Trp68 is the most distinctive residue of this site: a broad tryptophan, and the only aromatic side chain of the target within it. Around it lie the short polar stretch Ser54 to Lys57, the acidic Asp83, and a greasy patch made by Leu38, Leu84, Ile85 and Met86. The target is a LysM domain-containing protein from Pseudonocardiaceae. LysM domains are best known for recognizing sugar polymers such as those of bacterial cell walls.

Every structure and every outcome described here was computed; none was measured in a laboratory.

Target sequence: RQAPPAPAQQSAPVQQQQQQRSAPVQQQAAPAPVVVALPSSNPAGDYEIKAGDSLSKIADELKVEGGWAKLHELNKDFIPNADLIMPGMKIATK

The binder is a minibinder of 83 residues that met the target with three helices. In its starting model, Asn41 on the second helix hydrogen-bonded and packed around Trp68, while Tyr30 on the same helix reached the greasy patch. All substitutions below are in the binder.

Starting binder sequence: SYEERQARDLEQILGQMLAAGASEEELVDYAAYAFQNLADNQLDSYRRRNGGDPRARRRLRRRIRRIRRARRRALRRVLRRLR

Predicted structure:
């Protein structure tokens, strides 16, 4: 099954496709989360997760009152599982 | 159950990583990272409660071991598809 790239090209003018400017950058901001447990960046995020971070380490470093549980609560809609985070994601710390 | 959810959640992420071309090493590394995060978070909670309660510590260790086992099985299922 050849990579099913975003099915985004049914009706567009096809000549200018090299102008990836019309590109998928702006309009398809509505991703389709097919699975339920995937973590995502919080739009209100003010901290970017780095390699090796855990929520408890981040809470310790930033002196978050309540520790990792508070961080998880603040991001519960975006991080369903506190252990399953990804470097590069953004989280709210307050 | 909580343990089943923990394994299912990891399996879904690993499956997406596999579909994106992740190597066996990358899948194993993420599973290890996820386990380290579980341990960090749970130990932090135990320390914050100032817990000297050995029953609470034993319950915590058993829960962590059950989740690790379930997650290991999930990792193995994904790795079999790689081969």
């Amino acid at each position: 099954r050849q990579a099913p790239p975003a099915p985004a090209q049914q009706s567009a003018p096809v000549q200018q496709q090299q102008q990836q400017r019309s590109a998928p950058v702006q309009q398809q901001a509505a991703p389709a989360p097919v699975v339920v447990a995937l973590p995502s960046s919080n739009p209100a995020g003010d901290y970017e997760i780095k390699a090796g971070d855990s929520l408890s380490k981040i809470a310790d470093e930033l002196k978050v009152e309540g520790g990792w549980a508070k961080l998880h609560e603040l991001n519960k809609d975006f991080i369903p599982n506190a252990d399953l985070i990804m470097p590069g994601m953004k989280i709210a710390t307050k | 159950s909580y343990e089943e959810r923990q394994a299912r959640d990891l399996e879904q992420i690993l499956g997406q990583m596999l579909a994106a071309g992740a190597s066996e090493e990358e899948l194993v590394d993420y599973a290890a990272y996820a386990f380290q995060n579980l341990a960090d978070n749970q130990l932090d909670s135990y320390r914050r409660r100032n817990g000297g309660d050995p029953r609470a510590r034993r319950r915590l260790r058993r829960r962590i071991r059950r989740i690790r086992r379930a997650r290991r099985r999930a990792l193995r299922r994904v790795l079999r598809r790689l081969r």

### Variant 1: positions 6 and 38

The substitutions were glutamine 6 to leucine, on the first helix, and leucine 38 to methionine, on the second. Gln6 had hydrogen-bonded to the target's Asn81, and Leu38 had packed against the target's Asp83.

The variant came out behind in the prediction, so the starting design remained the current lead. Leu6 now packed on Leu84, and Met38 stayed against Asp83. The binder shifted on the target, and Arg71 lost its salt bridge with Asp83. One likely factor is that leucine cannot replace the hydrogen bond to Asn81.

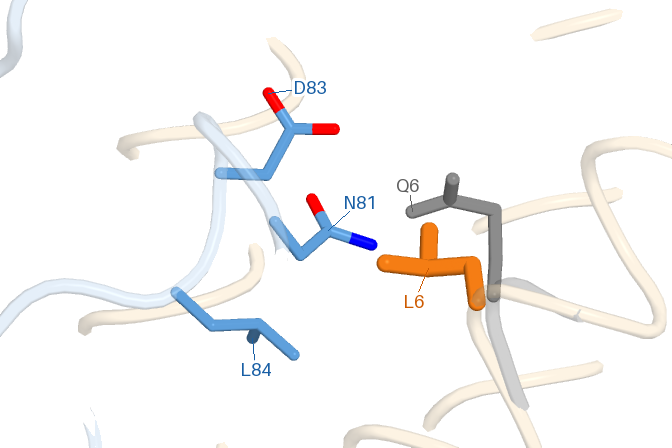
Close-up of glutamine 6 to leucine near the target's Asn81, Asp83 and Leu84, with the old side chain gray, the new one orange and target residues blue. Each close-up shows one of several predicted models, with close polar atoms joined by dashes; the discussion ignores those that don't recur across predictions.

### Variant 2: positions 10, 16, 38 and 71

Four substitutions were made together: leucine 10 to isoleucine, glutamine 16 to asparagine, leucine 38 to isoleucine, and arginine 71 to methionine. Leu10 had only grazed the target's Leu84, Gln16 had packed on Leu38 of the target, the binder's own Leu38 had lain against Asp83, and Arg71, on the third helix, had formed a salt bridge with Asp83.

Predicted binding was reduced, and the lead did not change. Ile10 packed more fully on Leu84, but Asn16 and Met71 had no steady contact with the target. Asparagine's shorter side chain may explain the loss at position 16; which substitution did the harm cannot be told.

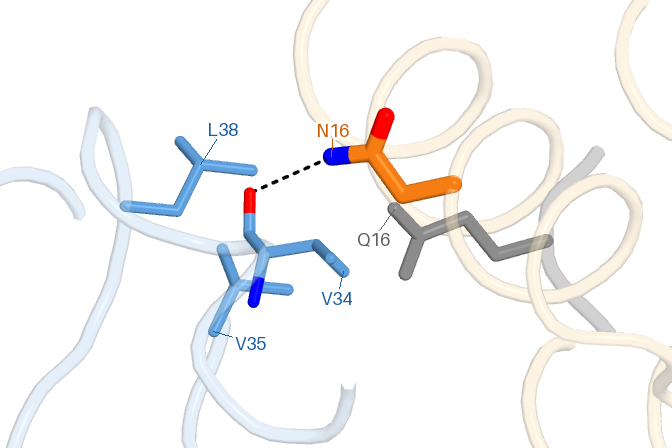
Close-up of glutamine 16 to asparagine near the target's Val34, Val35 and Leu38.

### Variant 3: positions 5 and 37

Arginine 5 became glutamate, and asparagine 37 became threonine. Arg5 had no steady contact with the target. Asn37, on the second helix, had packed on Ser54 and Asp83 and hydrogen-bonded to the backbone of Asp83.

Predicted binding was essentially unchanged, and the starting design was kept. Thr37 still packed on Ser54 and Asp83 but lost the hydrogen bond, while Asp40 gained a salt bridge with the target's Lys57. That gain may have offset the loss.

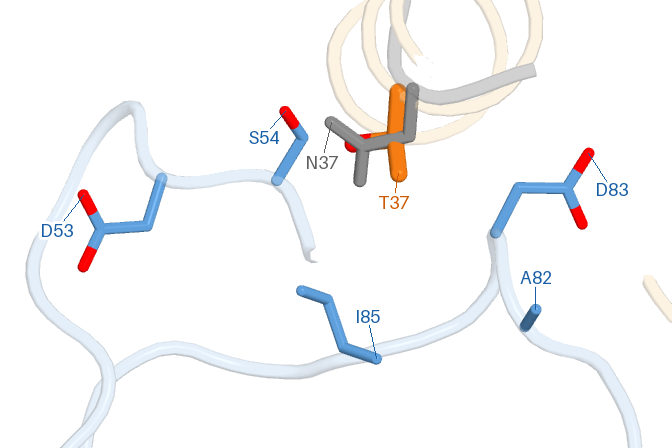
Close-up of asparagine 37 to threonine near the target's Asp53, Ser54, Ala82, Asp83 and Ile85.

### Variant 4: positions 5 and 30

Here arginine 5 was changed to valine and tyrosine 30 to methionine. Arg5 again had no target contact to lose. Tyr30 had packed on the target's Met86 and hydrogen-bonded to the backbone of Ile85.

This variant fell far behind in the prediction, and the lead stood. The model did not settle on a trustworthy placement, so its new contacts cannot be read. Methionine is greasy enough for this patch but has no hydroxyl, which may have mattered.

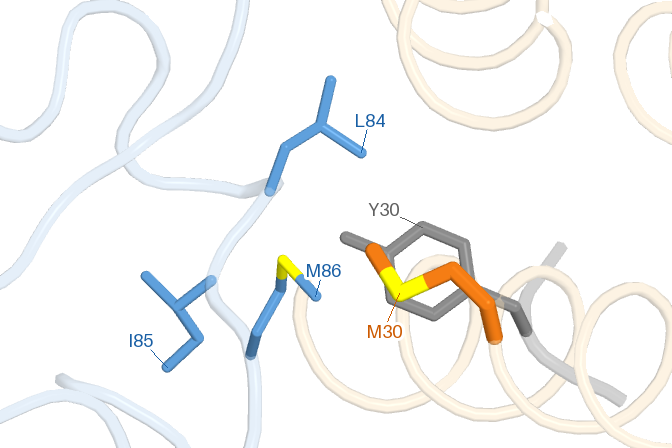
Close-up of tyrosine 30 to methionine near the target's Leu84, Ile85 and Met86.

### Variant 5: positions 41 and 44

The pair was asparagine 41 to valine and aspartate 44 to isoleucine, both on the second helix. Asn41 had packed on Trp68 and hydrogen-bonded to Ser56 and Asp83. Asp44 had packed on Ser56 and Trp68, but sat near the target's Asp60, which carries the same charge.

Binding was predicted to be strongly impaired, and the starting design was retained. Val41 still packed on Trp68 without the side-chain hydrogen bonds, and Ile44 made only slight contact with Ser56. Valine's inability to hydrogen-bond in this polar spot is a plausible cause, though the two changes were not separated.

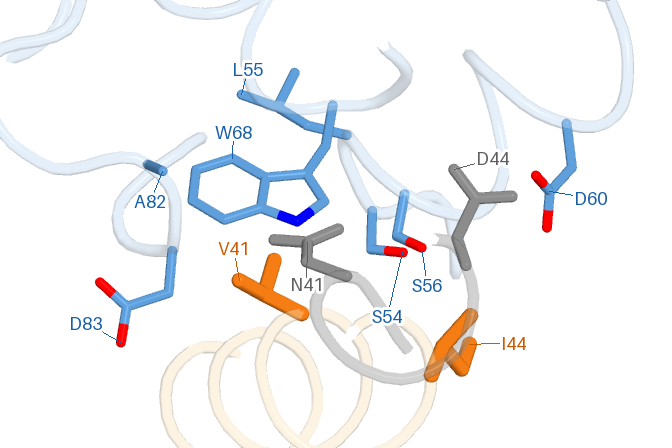
Close-up of asparagine 41 to valine and aspartate 44 to isoleucine near the target's Ser54, Leu55, Ser56, Asp60, Trp68, Ala82 and Asp83.

### Variant 6: position 30 alone

Tyrosine 30 was replaced by alanine, with nothing else altered. The tyrosine's contacts were those already described: packing on Met86 and a hydrogen bond to the backbone of Ile85.

Predicted binding was greatly reduced, and the lead was unchanged. Ala30 had no steady contact with the target, although the neighboring Tyr33 moved onto Met86. Because this substitution stood alone, the loss can be assigned to it. Alanine is probably too small to fill the space and has no polar group to offer.

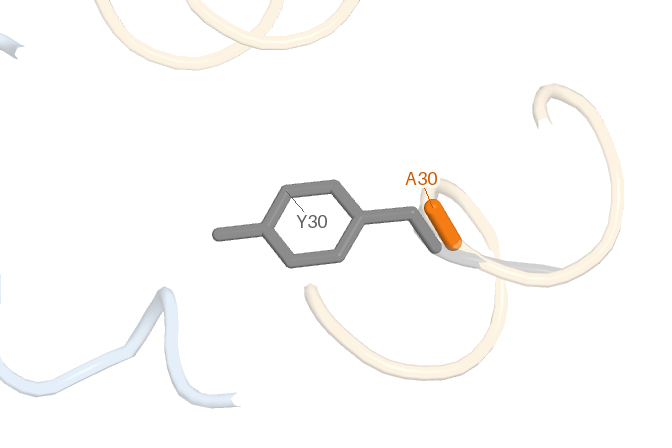
Close-up of tyrosine 30 to alanine, with no target residue close enough to be drawn.

### Variant 7: positions 41 and 44 again

This time asparagine 41 became tryptophan and aspartate 44 became valine. The old residues made the contacts given for variant 5, with Asn41 at the center of the polar network beside Trp68.

The variant came out far behind, leaving the starting design as the lead. No reliable placement emerged, so there are no new contacts to interpret. Tryptophan's bulk may not fit where a small polar side chain had been, but the change at 44 clouds that reading.

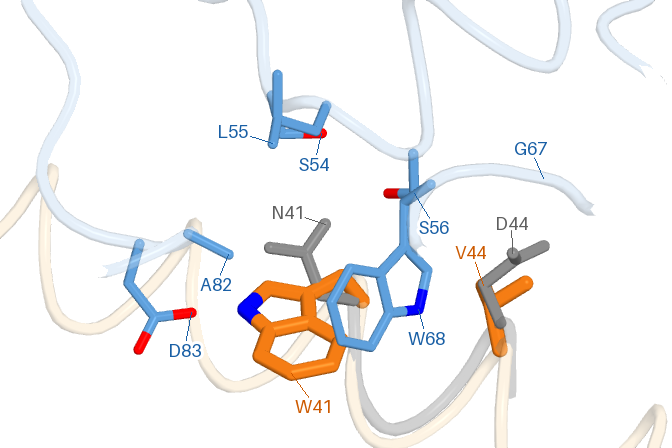
Close-up of asparagine 41 to tryptophan and aspartate 44 to valine near the target's Ser54, Leu55, Ser56, Gly67, Trp68, Ala82 and Asp83.

### Variant 8: position 71 alone

Arginine 71 was changed to histidine. The arginine had formed a salt bridge with the target's Asp83.

This variant was predicted to improve binding, and it became the current lead, carrying His71 forward. His71 itself had no steady target contact. Elsewhere, Tyr30 now packed on Leu84 as well as Met86, and Asp40 formed a salt bridge with Lys57. These contacts may have helped, but they do not fully explain why losing a salt bridge should pay.

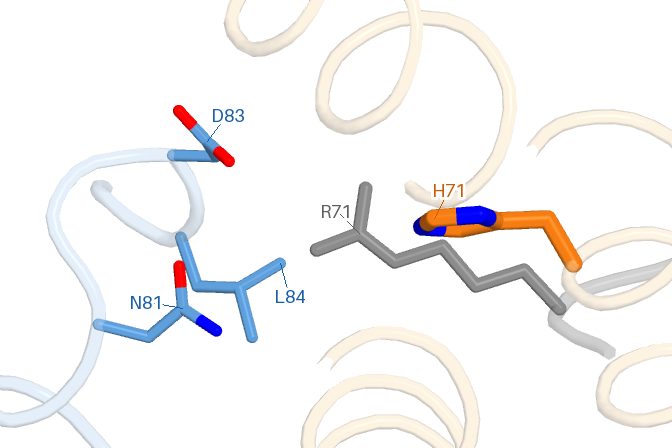
Close-up of arginine 71 to histidine near the target's Asn81, Asp83 and Leu84.

### Variant 9: positions 10 and 38

Leucine 10 became proline and leucine 38 became phenylalanine. Leu10 had barely met the target's Leu84, and the binder's Leu38 had packed on Asp83.

Predicted binding was much reduced, so the lead with His71 was kept. Pro10 still only grazed Leu84, and Phe38 still packed on Asp83, but Tyr30 lost its contact with Leu84. Proline tends to disrupt helices, a likely source of trouble within the first helix.

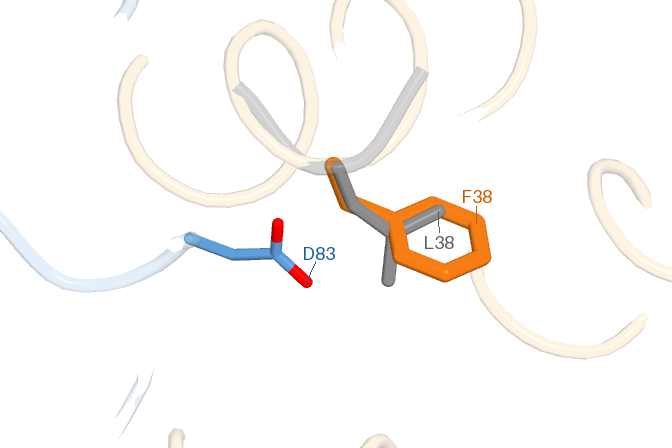
Close-up of leucine 38 to phenylalanine near the target's Asp83.

### Variant 10: positions 13 and 30

The substitutions were isoleucine 13 to valine and tyrosine 30 to isoleucine. Ile13, on the first helix, had packed on the target's Leu38 and Leu84. Tyr30 had packed on Leu84 and Met86 and hydrogen-bonded to the backbone of Ile85.

The prediction put this variant far behind, and the lead stayed put. Val13 kept only Leu38, and Ile30 had no steady contact. Asn37 picked up new hydrogen bonds to the backbone of Leu55 and Ala82, evidently without making up the deficit. The loss of tyrosine's ring and hydroxyl is the likelier cause, given the alanine result.

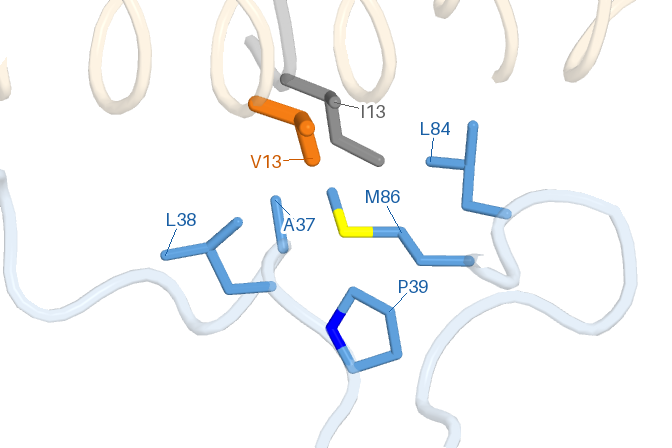
Close-up of isoleucine 13 to valine near the target's Ala37, Leu38, Pro39, Leu84 and Met86.

### Variant 11: positions 6, 30, 37 and 38

Four changes were combined: glutamine 6 to arginine, tyrosine 30 to phenylalanine, asparagine 37 to threonine, and leucine 38 to isoleucine. Gln6 had hydrogen-bonded to Asn81, Tyr30 had served the greasy patch, Asn37 had packed on Ser54 and Asp83 and bonded to the latter's backbone, and Leu38 had packed on Asp83.

Binding was predicted to be far weaker, and the lead held. The placement was not dependable, so the contacts offer no explanation, and the four effects cannot be separated.

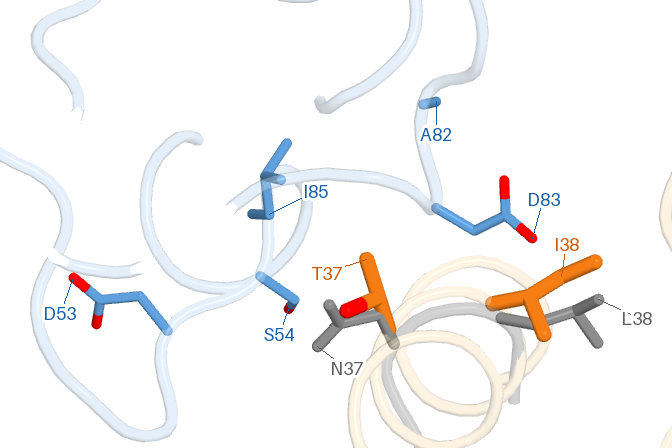
Close-up of asparagine 37 to threonine and leucine 38 to isoleucine near the target's Asp53, Ser54, Ala82, Asp83 and Ile85.

### Variant 12: positions 9, 12, 30 and 45

Aspartate 9 and glutamine 12 both became glutamate, tyrosine 30 became phenylalanine, and serine 45 became aspartate. Asp9 had hydrogen-bonded to Asn81, Gln12 had lightly touched Val36, Tyr30 had made its usual contacts, and Ser45 had hydrogen-bonded to Trp68.

The variant came out behind, and the lead did not move. Most contacts survived: Glu9 kept Asn81, Asp45 kept its hydrogen bond and also packed on Trp68, and Phe30 still packed on Leu84 and Met86. What disappeared was the hydrogen bond to the backbone of Ile85, since phenylalanine has no hydroxyl; that may account for part of the drop.

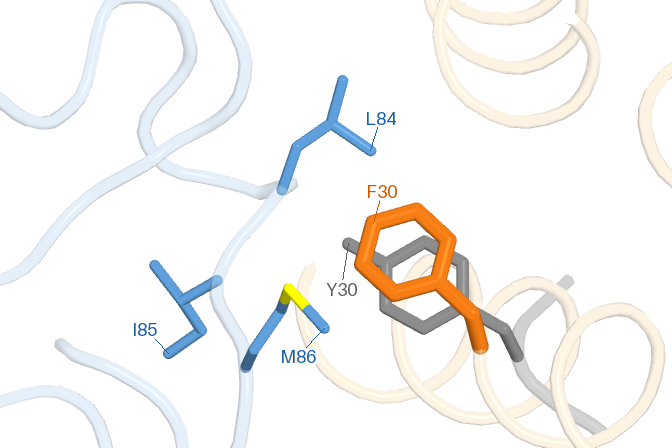
Close-up of tyrosine 30 to phenylalanine near the target's Leu84, Ile85 and Met86.

### Variant 13: positions 13, 39, 50 and 68

Isoleucine 13 became valine, alanine 39 became valine, asparagine 50 became serine, and arginine 68 became leucine. Ile13 had packed on the target's Leu38 and Leu84. The other three had no steady target contact.

This variant came out far ahead in the prediction and became the current lead, with all four substitutions carried forward. Val13 packed on Ala37 and Leu38, Asp9 also packed on Ala37, and Gln12 hydrogen-bonded to that residue's backbone. The closer engagement of Ala37 may have contributed, but the contacts cannot show what the three changes away from the target did.

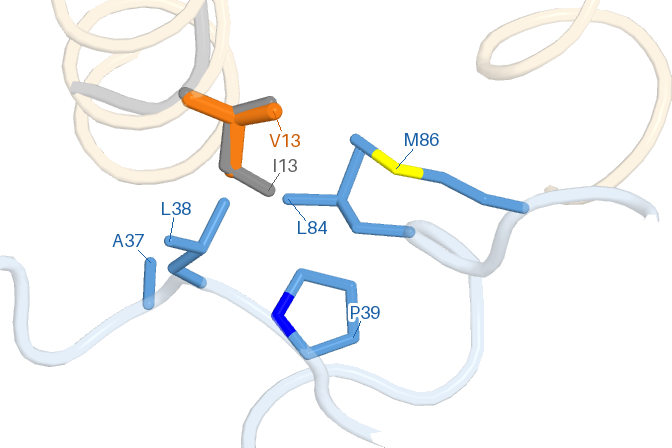
Close-up of isoleucine 13 to valine near the target's Ala37, Leu38, Pro39, Leu84 and Met86.

### Variant 14: positions 12, 37, 40 and 41

The set was glutamine 12 to tryptophan, asparagine 37 to leucine, aspartate 40 to histidine, and asparagine 41 to phenylalanine. Gln12 had engaged Ala37, and Asn37 had engaged Ser54 and Asp83. Asp40 had hydrogen-bonded to Ser54 and paired with Lys57, while Asn41 had anchored the network beside Trp68.

Predicted binding dropped sharply, and the lead was retained. No trustworthy placement was found. Replacing several polar residues with bulky greasy ones probably suited this polar region poorly, though no single change can be blamed.

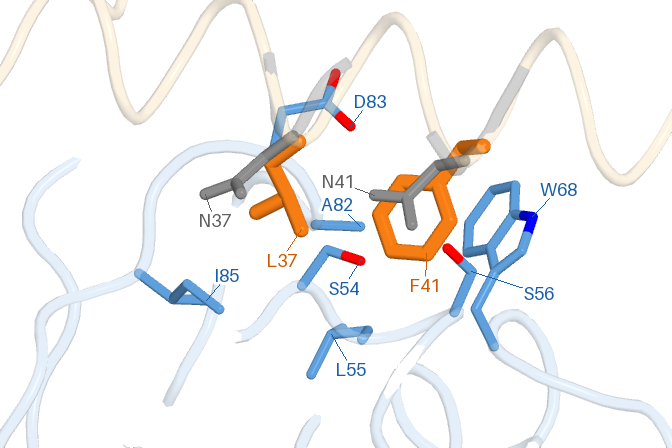
Close-up of asparagine 41 to phenylalanine and asparagine 37 to leucine near the target's Ser54, Leu55, Ser56, Trp68, Ala82, Asp83 and Ile85.

### Variant 15: positions 37 and 44

Asparagine 37 became serine and aspartate 44 became glycine. Asn37 had packed on Ser54 and Asp83 and hydrogen-bonded to the backbone of Asp83. Asp44 had packed on Ser56 and Trp68, close to the like-charged Asp60.

The variant came out ahead and became the current lead, bringing Ser37 and Gly44 with it. Ser37 kept the hydrogen bond to the backbone of Asp83, and Gly44 scarcely met Ser56. The binder shifted, and Asn41 exchanged its hydrogen bond to the Ser56 side chain for one to the backbone of Ala82. Removing the charge near Asp60 may have helped, but it cannot be sufficient: isoleucine and valine at 44 removed it too, in variants that also changed Asn41 and fared badly.

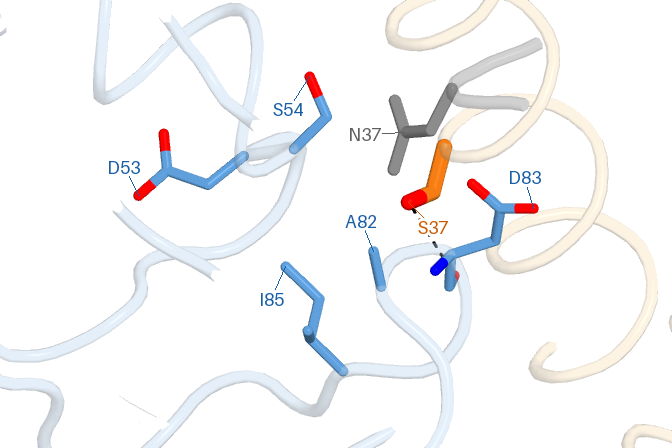
Close-up of asparagine 37 to serine near the target's Asp53, Ser54, Ala82, Asp83 and Ile85.

### Variant 16: position 40 alone

Aspartate 40 was changed to lysine. The aspartate had hydrogen-bonded to and packed on Ser54, and formed a salt bridge with Lys57; its backbone had also hydrogen-bonded to Ser56.

Binding was predicted to be severely impaired, so the lead was not replaced. Lys40 still packed on Ser54, kept the backbone bond to Ser56, and reached the backbone of Gly52. On the first helix, however, Gln12 lost its bond to Ala37 and Gln16 its packing on Leu38. The likely reason is charge: a lysine near Lys57 swaps attraction for repulsion.

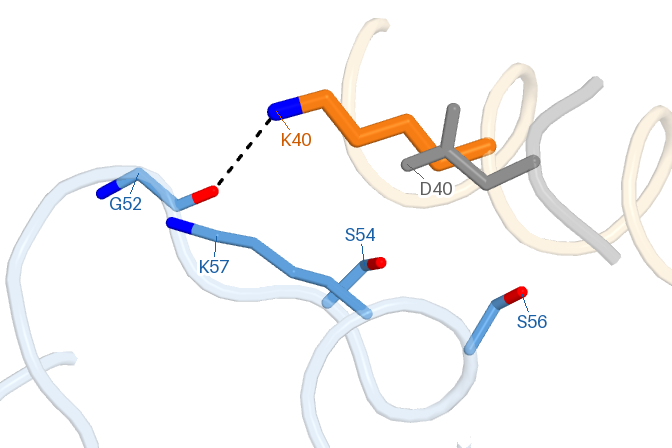
Close-up of aspartate 40 to lysine near the target's Gly52, Ser54, Ser56 and Lys57.

### The final design

The overall best was variant 15, predicted to bind far better than the starting design. It carried seven substitutions: Val13, Ser37, Val39, Gly44, Ser50, Leu68 and His71.

Final binder sequence: SYEERQARDLEQVLGQMLAAGASEEELVDYAAYAFQSLVDNQLGSYRRRSGGDPRARRRLRRRIRRILRAHRRALRRVLRRLR

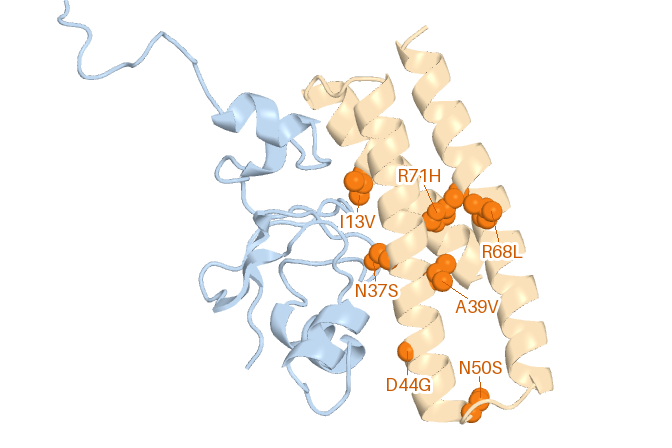
The whole final complex, with the target pale blue, the binder pale orange, and side chains that differ from the start shown as orange spheres.

### What this target wants from a binder

The predictions favor a second helix that combines one aromatic anchor with a polar center. Position 30 wants tyrosine: alanine alone was very costly, and methionine, isoleucine and phenylalanine appeared only in losing variants. Its ring suits Leu84 and Met86, and its hydroxyl can serve the backbone of Ile85. Position 40 wants a negative charge facing Lys57 and Ser54; lysine alone was very costly there.

Position 41 appears to want asparagine beside Trp68. Valine, tryptophan and phenylalanine all accompanied large losses, but never alone. Position 37 seems to suit a small polar side chain such as serine, and position 44 tolerated glycine, although those two gains arrived together.

On the first helix, the predictions favor polar residues at 6, 9 and 12, facing Asn81 and Ala37, with a modest greasy residue at 13 against Leu38. Valine at 13 featured in both a large loss and a large gain, so its own effect remains open. On the third helix, a salt bridge from position 71 to Asp83 proved dispensable, as histidine alone improved the prediction.

Above all, the predictions advise against trimming Tyr30 or reversing the charge at 40, and counsel caution about placing bulky greasy groups in the polar center around Asn41.